# Substitutions in a nanobody directed at NatE

The target was the eukaryotic N-terminal methionine N(alpha)-acetyltransferase NatE.

Target sequence: MTRGNTELGEVTHHNIKQLKKLNQVVFPVSYNDKFYKDVLEVGELAKLAYFNDIVVGAVCCRIDVSENQRRLYIMTLGVLAPYRRYGIGTVMLEHVLKICEQDGNFDNVYLHVQVNNDSAIKFYENFGFEIVERKQNYYKRIEPADAFVLQKTFKK

Starting nanobody, numbered sequentially along the chain: DVQLVESGGGSVQAGGSLRLSCAASGRTSSIREMAWFRQAPGKEREFVVAIQLYLDEASYADSVKGRFTISVDNAKDTVYLQMNSLKPEDTAVYYCAAGIYVYRTLNSYDYWGLGTQVTVSS

Backbone model:
């Protein structure tokens, strides 16, 4: 889905520095080299969002497998503040949900948000995510430290 | 599955230092957090330190803060616990733990090592 001039592109060794710069501006925490190495291995689960050919957002996910569940974890989804009113987050989240639909083998997709992040909570709830848990002291360097776990469960 | 193997335990006099290692193998890419716990004879297992692997953010128990330092070698999938200024009350079996889901309070860690003994004599 494209809203205005929004396009999604691959994360590659050639553009990983753009992702790093974006994440440093968008998020209050700093992701390390392991994060970026893992992102390069997830294929279509990581995308840069371009608005008029400028990188303005990104989504990075991974697959979490346990004995009981196969889940998609949204590690980061963010848009530069000046560009947040153009539906770019929707384009990225719909891309992720389409991958889950086409795969058919995920039990759910989930993520953490700070408990005071009302706009993010409303955004995800509009896509059928629910608050399923509150994790105390999830964040170590920011306040509030608690996170909600938001989860969208897939029906078979 | 993930397997965790601790090493580096031993005996040391009070005031001394030890460095524990925990090597992870298997599906290590799914691990979000690594932790150390300890259990002294007759006591419950207690939290020592945890580190979030993508953020390099560590939380220490008050009893070890300033004396213990956790670090990670992501290339070797190995976590280290540098223990300085050791006290007799640090004597315990030290367990390495790994979790996919940091937030699960009822079962906070999915994988556990078998432990390594640390003995601190007066």
């Amino acid at each position: 889905m494209t809203r205005g001039n929004t396009e999604l592109g691959e994360v590659t060794h050639h553009n990983i520095k753009q992702l790093k710069k974006l994440n440093q501006v968008v998020f209050p925490v700093s992701y390390n080299d392991k994060f970026y190495k893992d992102v390069l291995e997830v294929g279509e689960l990581a995308k840069l969002a371009y608005f008029n050919d400028i990188v303005v957002g990104a989504v990075c996910c991974r697959i979490d497998v346990s004995e009981n569940q196969r889940r998609l974890y949204i590690m980061t989804l963010g848009v530069l503040a000046p560009y947040r009113r153009y539906g770019i987050g929707t384009v990225m989240l719909e891309h992720v949900l389409k991958i889950c639909e086409q795969d058919g083998n995920f039990d759910n997709v989930y993520l953490h948000v700070q408990v005071n992040n009302d706009s993010a909570i409303k955004f995800y709830e509009n896509f059928g995510f629910e608050i399923v848990e509150r994790k105390q002291n999830y964040y170590k360097r920011i306040e509030p430290a608690d996170a909600f776990v938001l989860q969208k469960t897939f029906k078979k | 599955d993930v397997q965790l193997v601790e090493s580096g335990g031993g005996s040391v006099q009070a005031g001394g230092s030890l460095r524990l290692s925990c090597a992870a193998s298997g599906r290590t890419s799914s691990i979000r957090e690594m932790a150390w716990f300890r259990q002294a004879p007759g006591k419950e297992r207690e939290f020592v330190v945890a580190i979030q692997l993508y953020l390099d953010e560590a939380s220490y128990a008050d009893s070890v803060k300033g004396r213990f330092t956790i670090s990670v070698d992501n290339a070797k999938d190995t976590v280290y616990l540098q223990m300085n200024s050791l006290k007799p009350e640090d004597t315990a079996v030290y367990y390495c733990a790994a979790g996919i889901y940091v937030y699960r309070t009822l079962n906070s860690y999915d994988y556990w090592g078998l432990g390594t003994q640390v003995t601190v004599s007066s």

All structures and effects came from computational prediction, and none was measured.

1. The first candidate changed R to H at position 32 (CDR1) and E to D at position 57 (CDR2). According to the prediction, it held the target far better than the starting design. Binder R32 had lain against target R62, pairing like charges. H32 instead hydrogen-bonded to target R62 and Y110 and still packed on Y73. The shorter D57 traded a salt bridge with target R141 for hydrogen bonds to the backbone of K140 and R141. Relief of repulsion plausibly helped, although the pose also shifted and neither substitution was isolated. This candidate became the current lead.

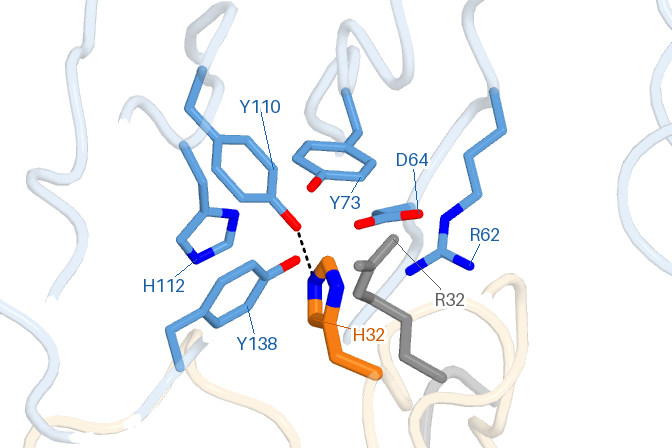
R to H at position 32 near target R62, Y73 and Y110, with the old side chain gray, the new one orange and target residues blue. Only one of the repeated predictions is pictured each time, with dashes for its possible hydrogen bonds; the text goes by what most predictions agree on, which may be fewer bonds.

2. This candidate changed L to T at position 55 (CDR2) and, in CDR3, I to V at 100, Y to T at 103 and D to E at 110. It was predicted to be a stronger binder than the current lead. T55 kept the leucine's packing on the target loop at V29 and Y31 and added target S30. In CDR3, where the replaced residues had lacked stable contacts, T103 gained a backbone hydrogen bond to target E133, V100 grazed target D64 and Y110, and binder E110 stayed unengaged. These gains may have outweighed the loss of binder D57's bonds to the target backbone. All four substitutions were carried forward.

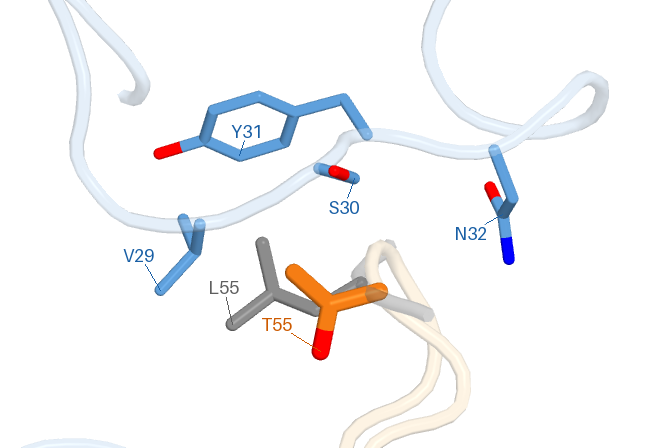
L to T at position 55 near target V29, S30, Y31 and N32.

3. The substitutions were Y to H at position 54, D to G at 57 and S to G at 108. Predicted binding fell steeply, and the current lead was kept. No reliable complex emerged, so only the old contacts could be read. Binder Y54 had packed on the target helix at K34, F35 and D38 and on the strand residues R62 and M75, hydrogen-bonding to D38 and R62. Histidine probably could not span this site, while glycine at 57 removed the charge that had paired with target R141 in the current lead.

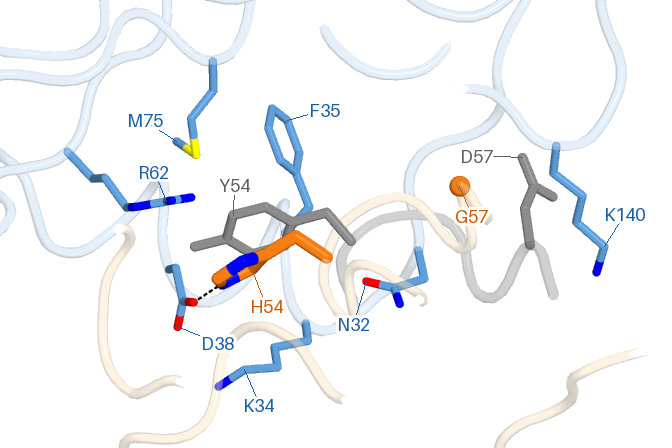
Y to H at position 54 and D to G at 57, with target K34, F35, D38, R62 and K140.

4. This candidate changed I to L at position 31, H to L at 32 and R to T at 104. Together these reduced predicted binding and were not retained. L32 packed on target R62 and Y73 but could not reproduce the histidine's hydrogen bonds, a possible cost in this pose. L31 gained a backbone hydrogen bond to target R62, and position 104 exchanged a bond to target V132 for one to E133.

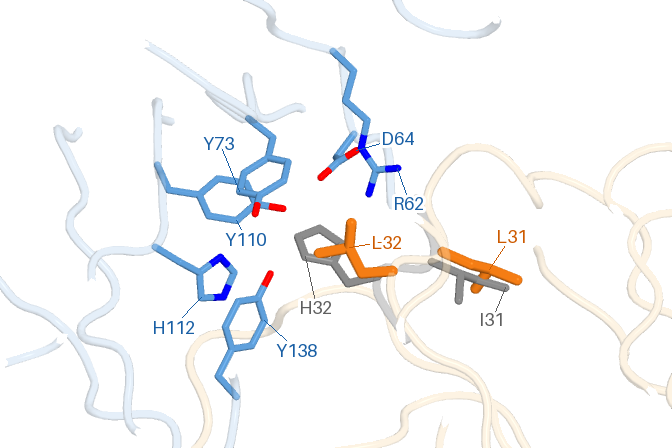
H to L at position 32 and I to L at 31, near target R62, Y73 and Y110.

5. Changing S to E at position 30, Y to T at 101, V to W at 102 and S to Y at 108 likely made a much looser binder, and the set was dropped. W102 made broader contacts than valine, adding target R71, Y110 and V132. However, binder E30 lost the serine's contacts with target D64 and V65, T101 moved from target R71 to D64, and Y108 lost contact with target K135. Binder H32, E33 and Q52 also lost polar interactions, suggesting that the added bulk came at its neighbors' expense.

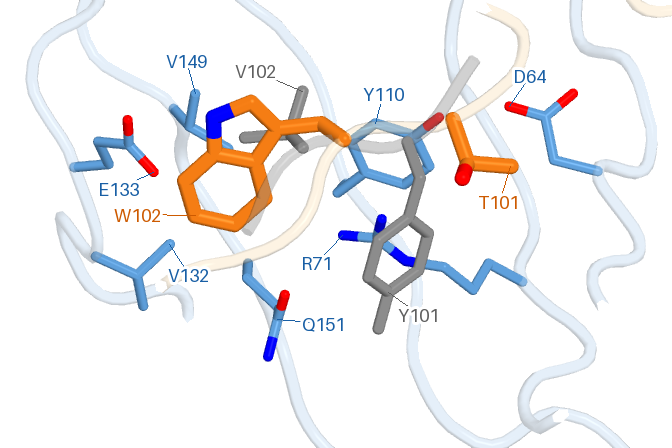
V to W at position 102 and Y to T at 101, near target D64, R71, Y110 and E133.

6. The substitutions were S to L at position 30, Q to M at 52 and Y to D at 101. The prediction made this candidate worse at holding the target, and it was set aside. L30 and M52 preserved packing but lost hydrogen bonds, to target R62 and V65 and to target Y138, respectively. D101 bonded to target R71 and Y110 but placed its negative charge near D64, which may have added to the cost.

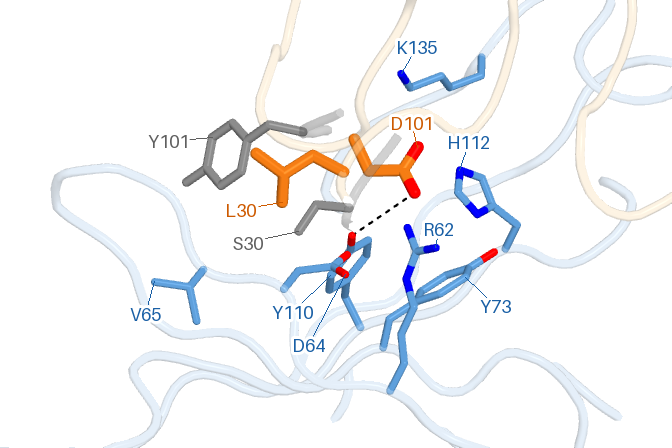
Y to D at position 101 and S to L at 30, near target R62, D64, V65 and Y110.

7. With I to W at position 31, A to S at 58 and S to D at 108, the candidate was a weaker predicted binder than the current lead, which stood. W31 gained a backbone hydrogen bond to target R62, S58 lost a marginal contact with target K140, and D108 lost the backbone bond to target K135. These small changes did not clearly explain the decline.

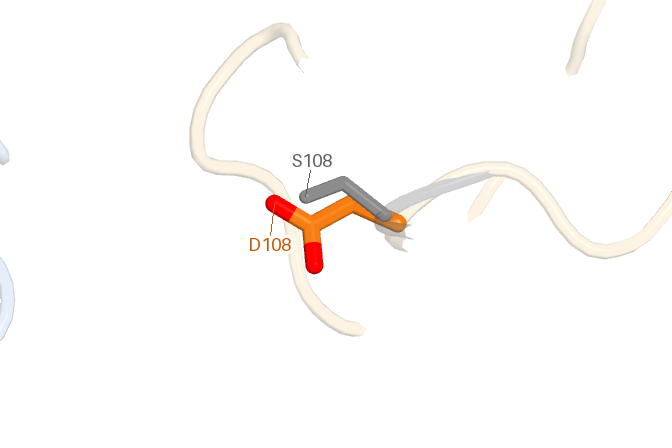
S to D at position 108, with the old binder laid onto the new pose and no target residue close enough to draw.

8. This candidate changed S to I at position 30 and Y to I at 101. Computed binding moved sharply downward, and the pair was rejected. Binder S30 had hydrogen-bonded to the target strand at R62 and V65, which I30 only brushed. I101 packed on target R71, as the tyrosine had, and on S66, but binder H32 lost its bond to target Y110. This pose may have depended on those CDR1 hydrogen bonds.

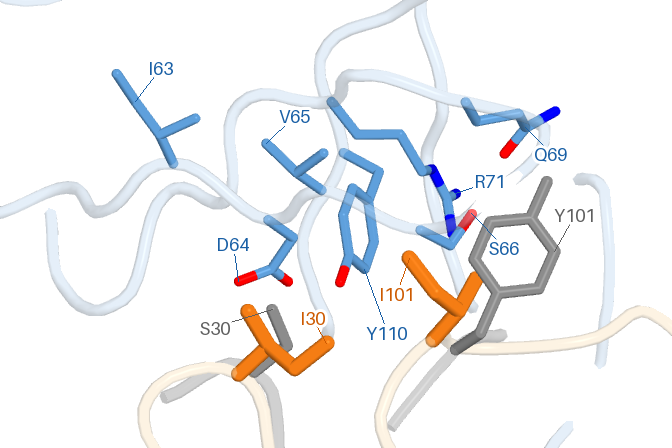
Y to I at position 101 and S to I at 30, near target D64, V65, S66 and R71.

9. Substituting S to R at position 30, Y to I at 101 and S to K at 108 greatly reduced modelled binding, leaving the current lead in place. In a shifted pose, R30 held target V65 but not R62 or D64, I101 left target R71 and only skimmed Y110 and H112, and K108 had no stable partner. Binder H32 also lost target Y73 and Y110. New packing of binder L53 on target K34 apparently did not compensate.

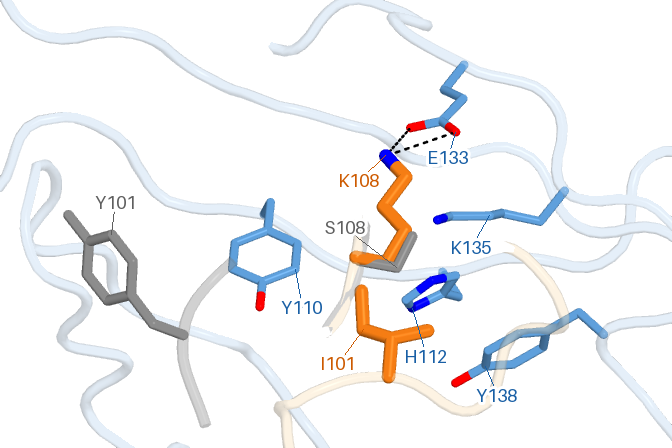
Y to I at position 101 and S to K at 108, with target Y110, H112 and K135 and the old binder laid onto the new pose.

10. This candidate changed S to I at position 30, E to T at 33 and D to E at 56. It was likely a tighter binder and became the current lead. The longer E56 kept a hydrogen bond to target N32 and added a backbone hydrogen bond to R141. I30 and T33 made no stable contacts, giving up the serine's bonds and a salt bridge with target K140. The pose shifted, bringing binder L53 onto target K34 and V100 onto target D64, while H32 packed on target R62 instead of hydrogen-bonding to it. Since I30 had also appeared in candidate 8, its effect seemed to depend on the accompanying substitutions and pose.

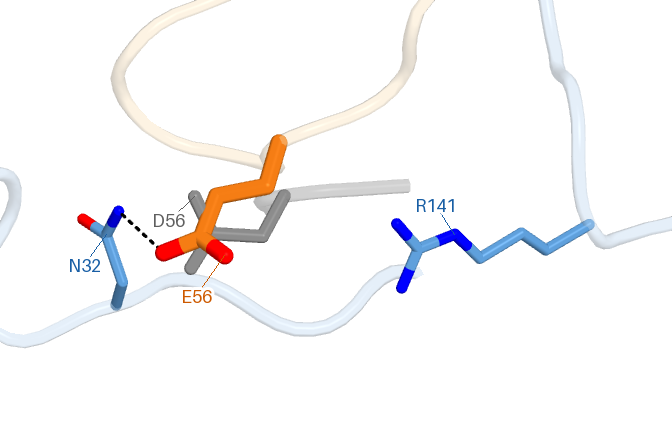
D to E at position 56 near target N32 and R141.

11. The substitutions were L to F at position 53 and Y to W at 101. According to the prediction, the binder held the target far worse, and both were discarded. Binder L53 had packed on target K34, and Y101 had packed on target S66 and hydrogen-bonded to R71. Larger rings may not have fitted, but no dependable pose was available to show this.

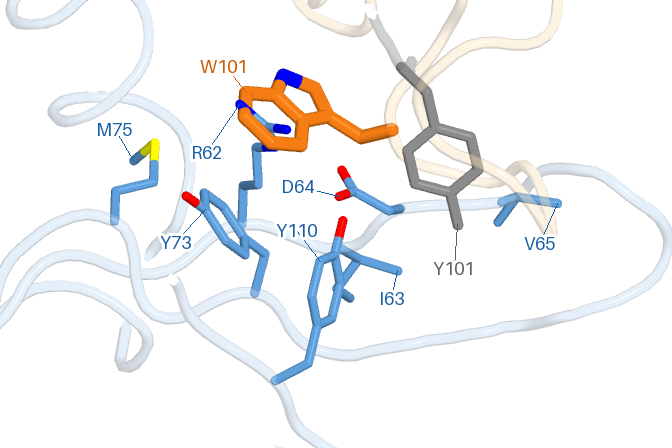
Y to W at position 101, laid onto the earlier design's pose near target R62, D64, Y73 and Y110.

12. The candidate with L to Y at position 53, Y to E at 54 and Y to D at 101 was predicted to be a much weaker binder and was not kept. Its placement on the target was uncertain. In the earlier pose, E54 would have removed the ring packed on target F35 and M75 and brought a negative charge toward D38, both plausible penalties.

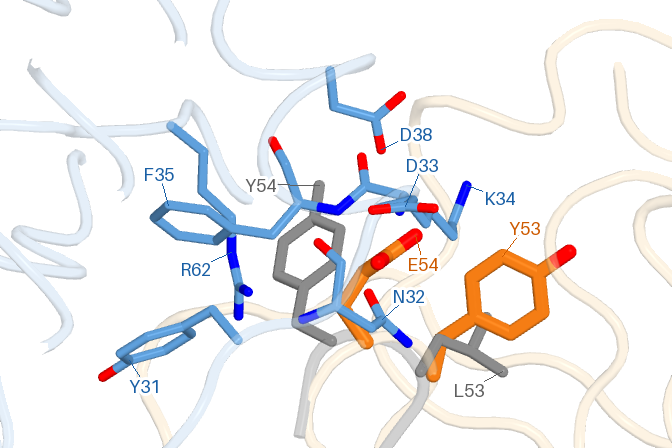
Y to E at position 54 and L to Y at 53, laid onto the earlier design's pose near target N32, K34, F35 and D38.

13. This candidate changed S to D at position 29 and V to T at 100. Predicted binding dropped steeply, and the current lead stood. Binder S29 had grazed target K34 and D38, whereas D29 had no stable contact. T100, similar in size to valine but polar, kept target D64 and lost S66. Binder Y101 also lost target S66, and S108 lost its hydrogen bond to target E67. CDR3 appeared to have loosened from this stretch, although the decline was large for so few changes.

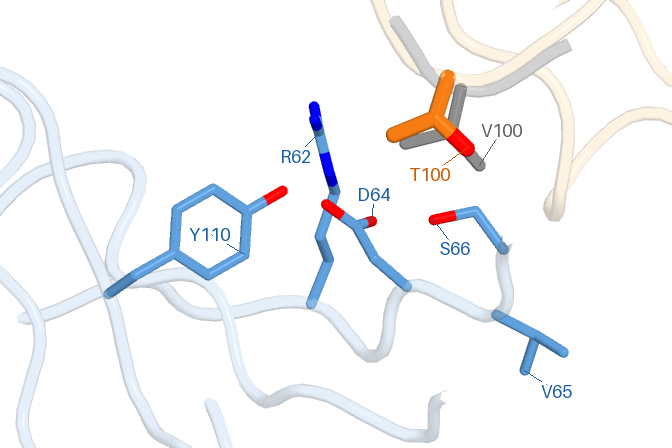
V to T at position 100 near target D64, V65 and S66.

14. Changing S to T at position 29, D to F at 57 and Y to D at 101 reduced predicted binding, and none was carried forward. F57 packed on target V29, Y139 and K140 but gave up the salt bridge with R141, which binder E56 also released. D101 traded target S66 and R71 for a salt bridge with K135, and T29 remained marginal. The new contacts apparently did not replace the old ones around target R141 and S66.

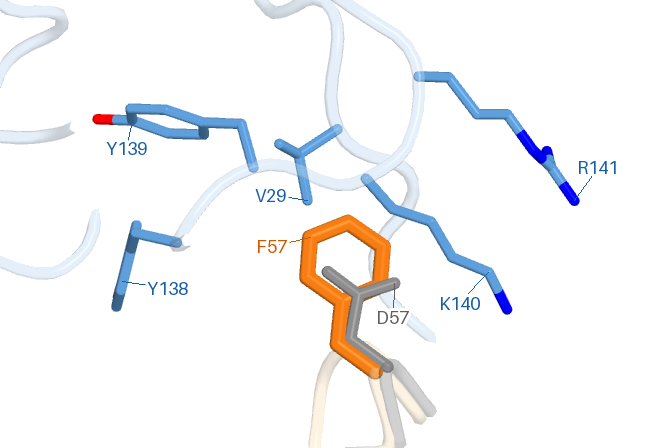
D to F at position 57 near target V29, Y139, K140 and R141.

15. The substitutions were H to L at position 32, Y to I at 101 and E to Q at 110. The binder was likely neither tighter nor looser, so the current lead was kept. L32 retained target R62 and added Y73. Unlike in candidate 4, the histidine it replaced had no hydrogen bonds to lose. I101 exchanged target S66 and R71 for packing on Y73, Y110 and H112, and binder Q110 packed on target V65. Gains and losses seemed to balance.

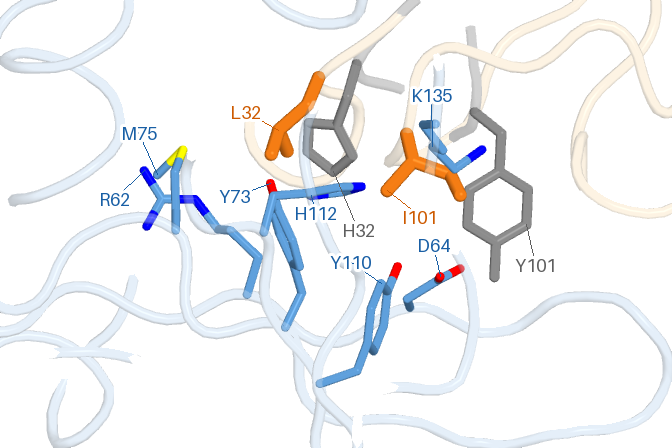
Y to I at position 101 and H to L at 32, near target R62, Y73, Y110 and H112.

16. This candidate changed Y to I at position 54, T to K at 55 and S to G at 108. The prediction rated it far worse at holding the target, and it was dropped. No credible complex was obtained. I54 lacked the ring and hydroxyl that had engaged the target helix, and K55 put a long, charged side chain where threonine had packed on target V29 and Y31. Either could have contributed, as could the loss of binder S108.

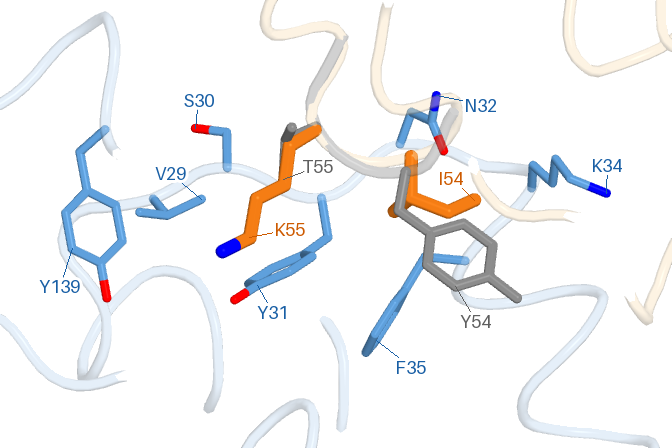
Y to I at position 54 and T to K at 55, laid onto the earlier design's pose near target V29, Y31, K34 and F35.

Candidate 10, which also carried the substitutions of candidates 1 and 2, was the best design overall. It had a confidently modelled interface and was predicted to bind far better than the start.

Final sequence: DVQLVESGGGSVQAGGSLRLSCAASGRTSIIHTMAWFRQAPGKEREFVVAIQLYTEDASYADSVKGRFTISVDNAKDTVYLQMNSLKPEDTAVYYCAAGVYVTRTLNSYEYWGLGTQVTVSS

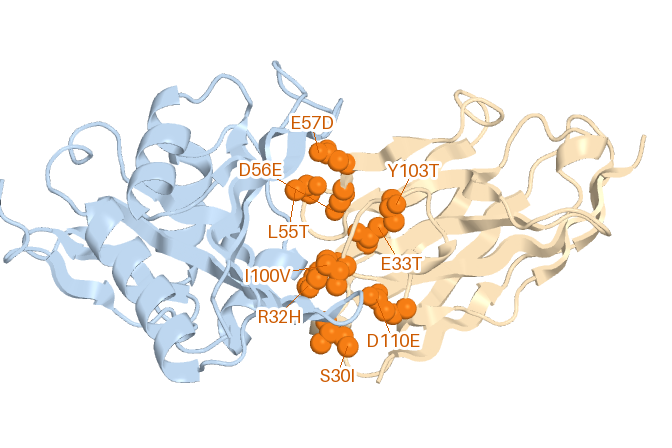
The whole final complex, with the target pale blue, the binder pale orange and side chains that differ from the start as orange spheres.

The predictions favored an interface centered on CDR2, although no substitution was tested alone. Binder Y54 supplied a ring against target K34, F35 and M75 and a hydrogen bond to D38, and every candidate that replaced it lost a reliable pose. Beside it, the preferred designs had leucine rather than an aromatic residue at 53, a compact threonine at 55 against target V29 and Y31, and acidic residues at 56 and 57 facing target N32, K140 and R141.

Along the target strands, the predictions favored an uncharged residue at binder position 32 over an arginine next to target R62. They also favored valine at 100 against target D64 and S66, tyrosine at 101 toward target R71, and serine at 108 near target E67. Isoleucine at 101 was tolerated in only one combination. The changes to avoid appeared to be those that brought like charges together, enlarged side chains at positions 53 or 101, or gained packing at the expense of established polar contacts.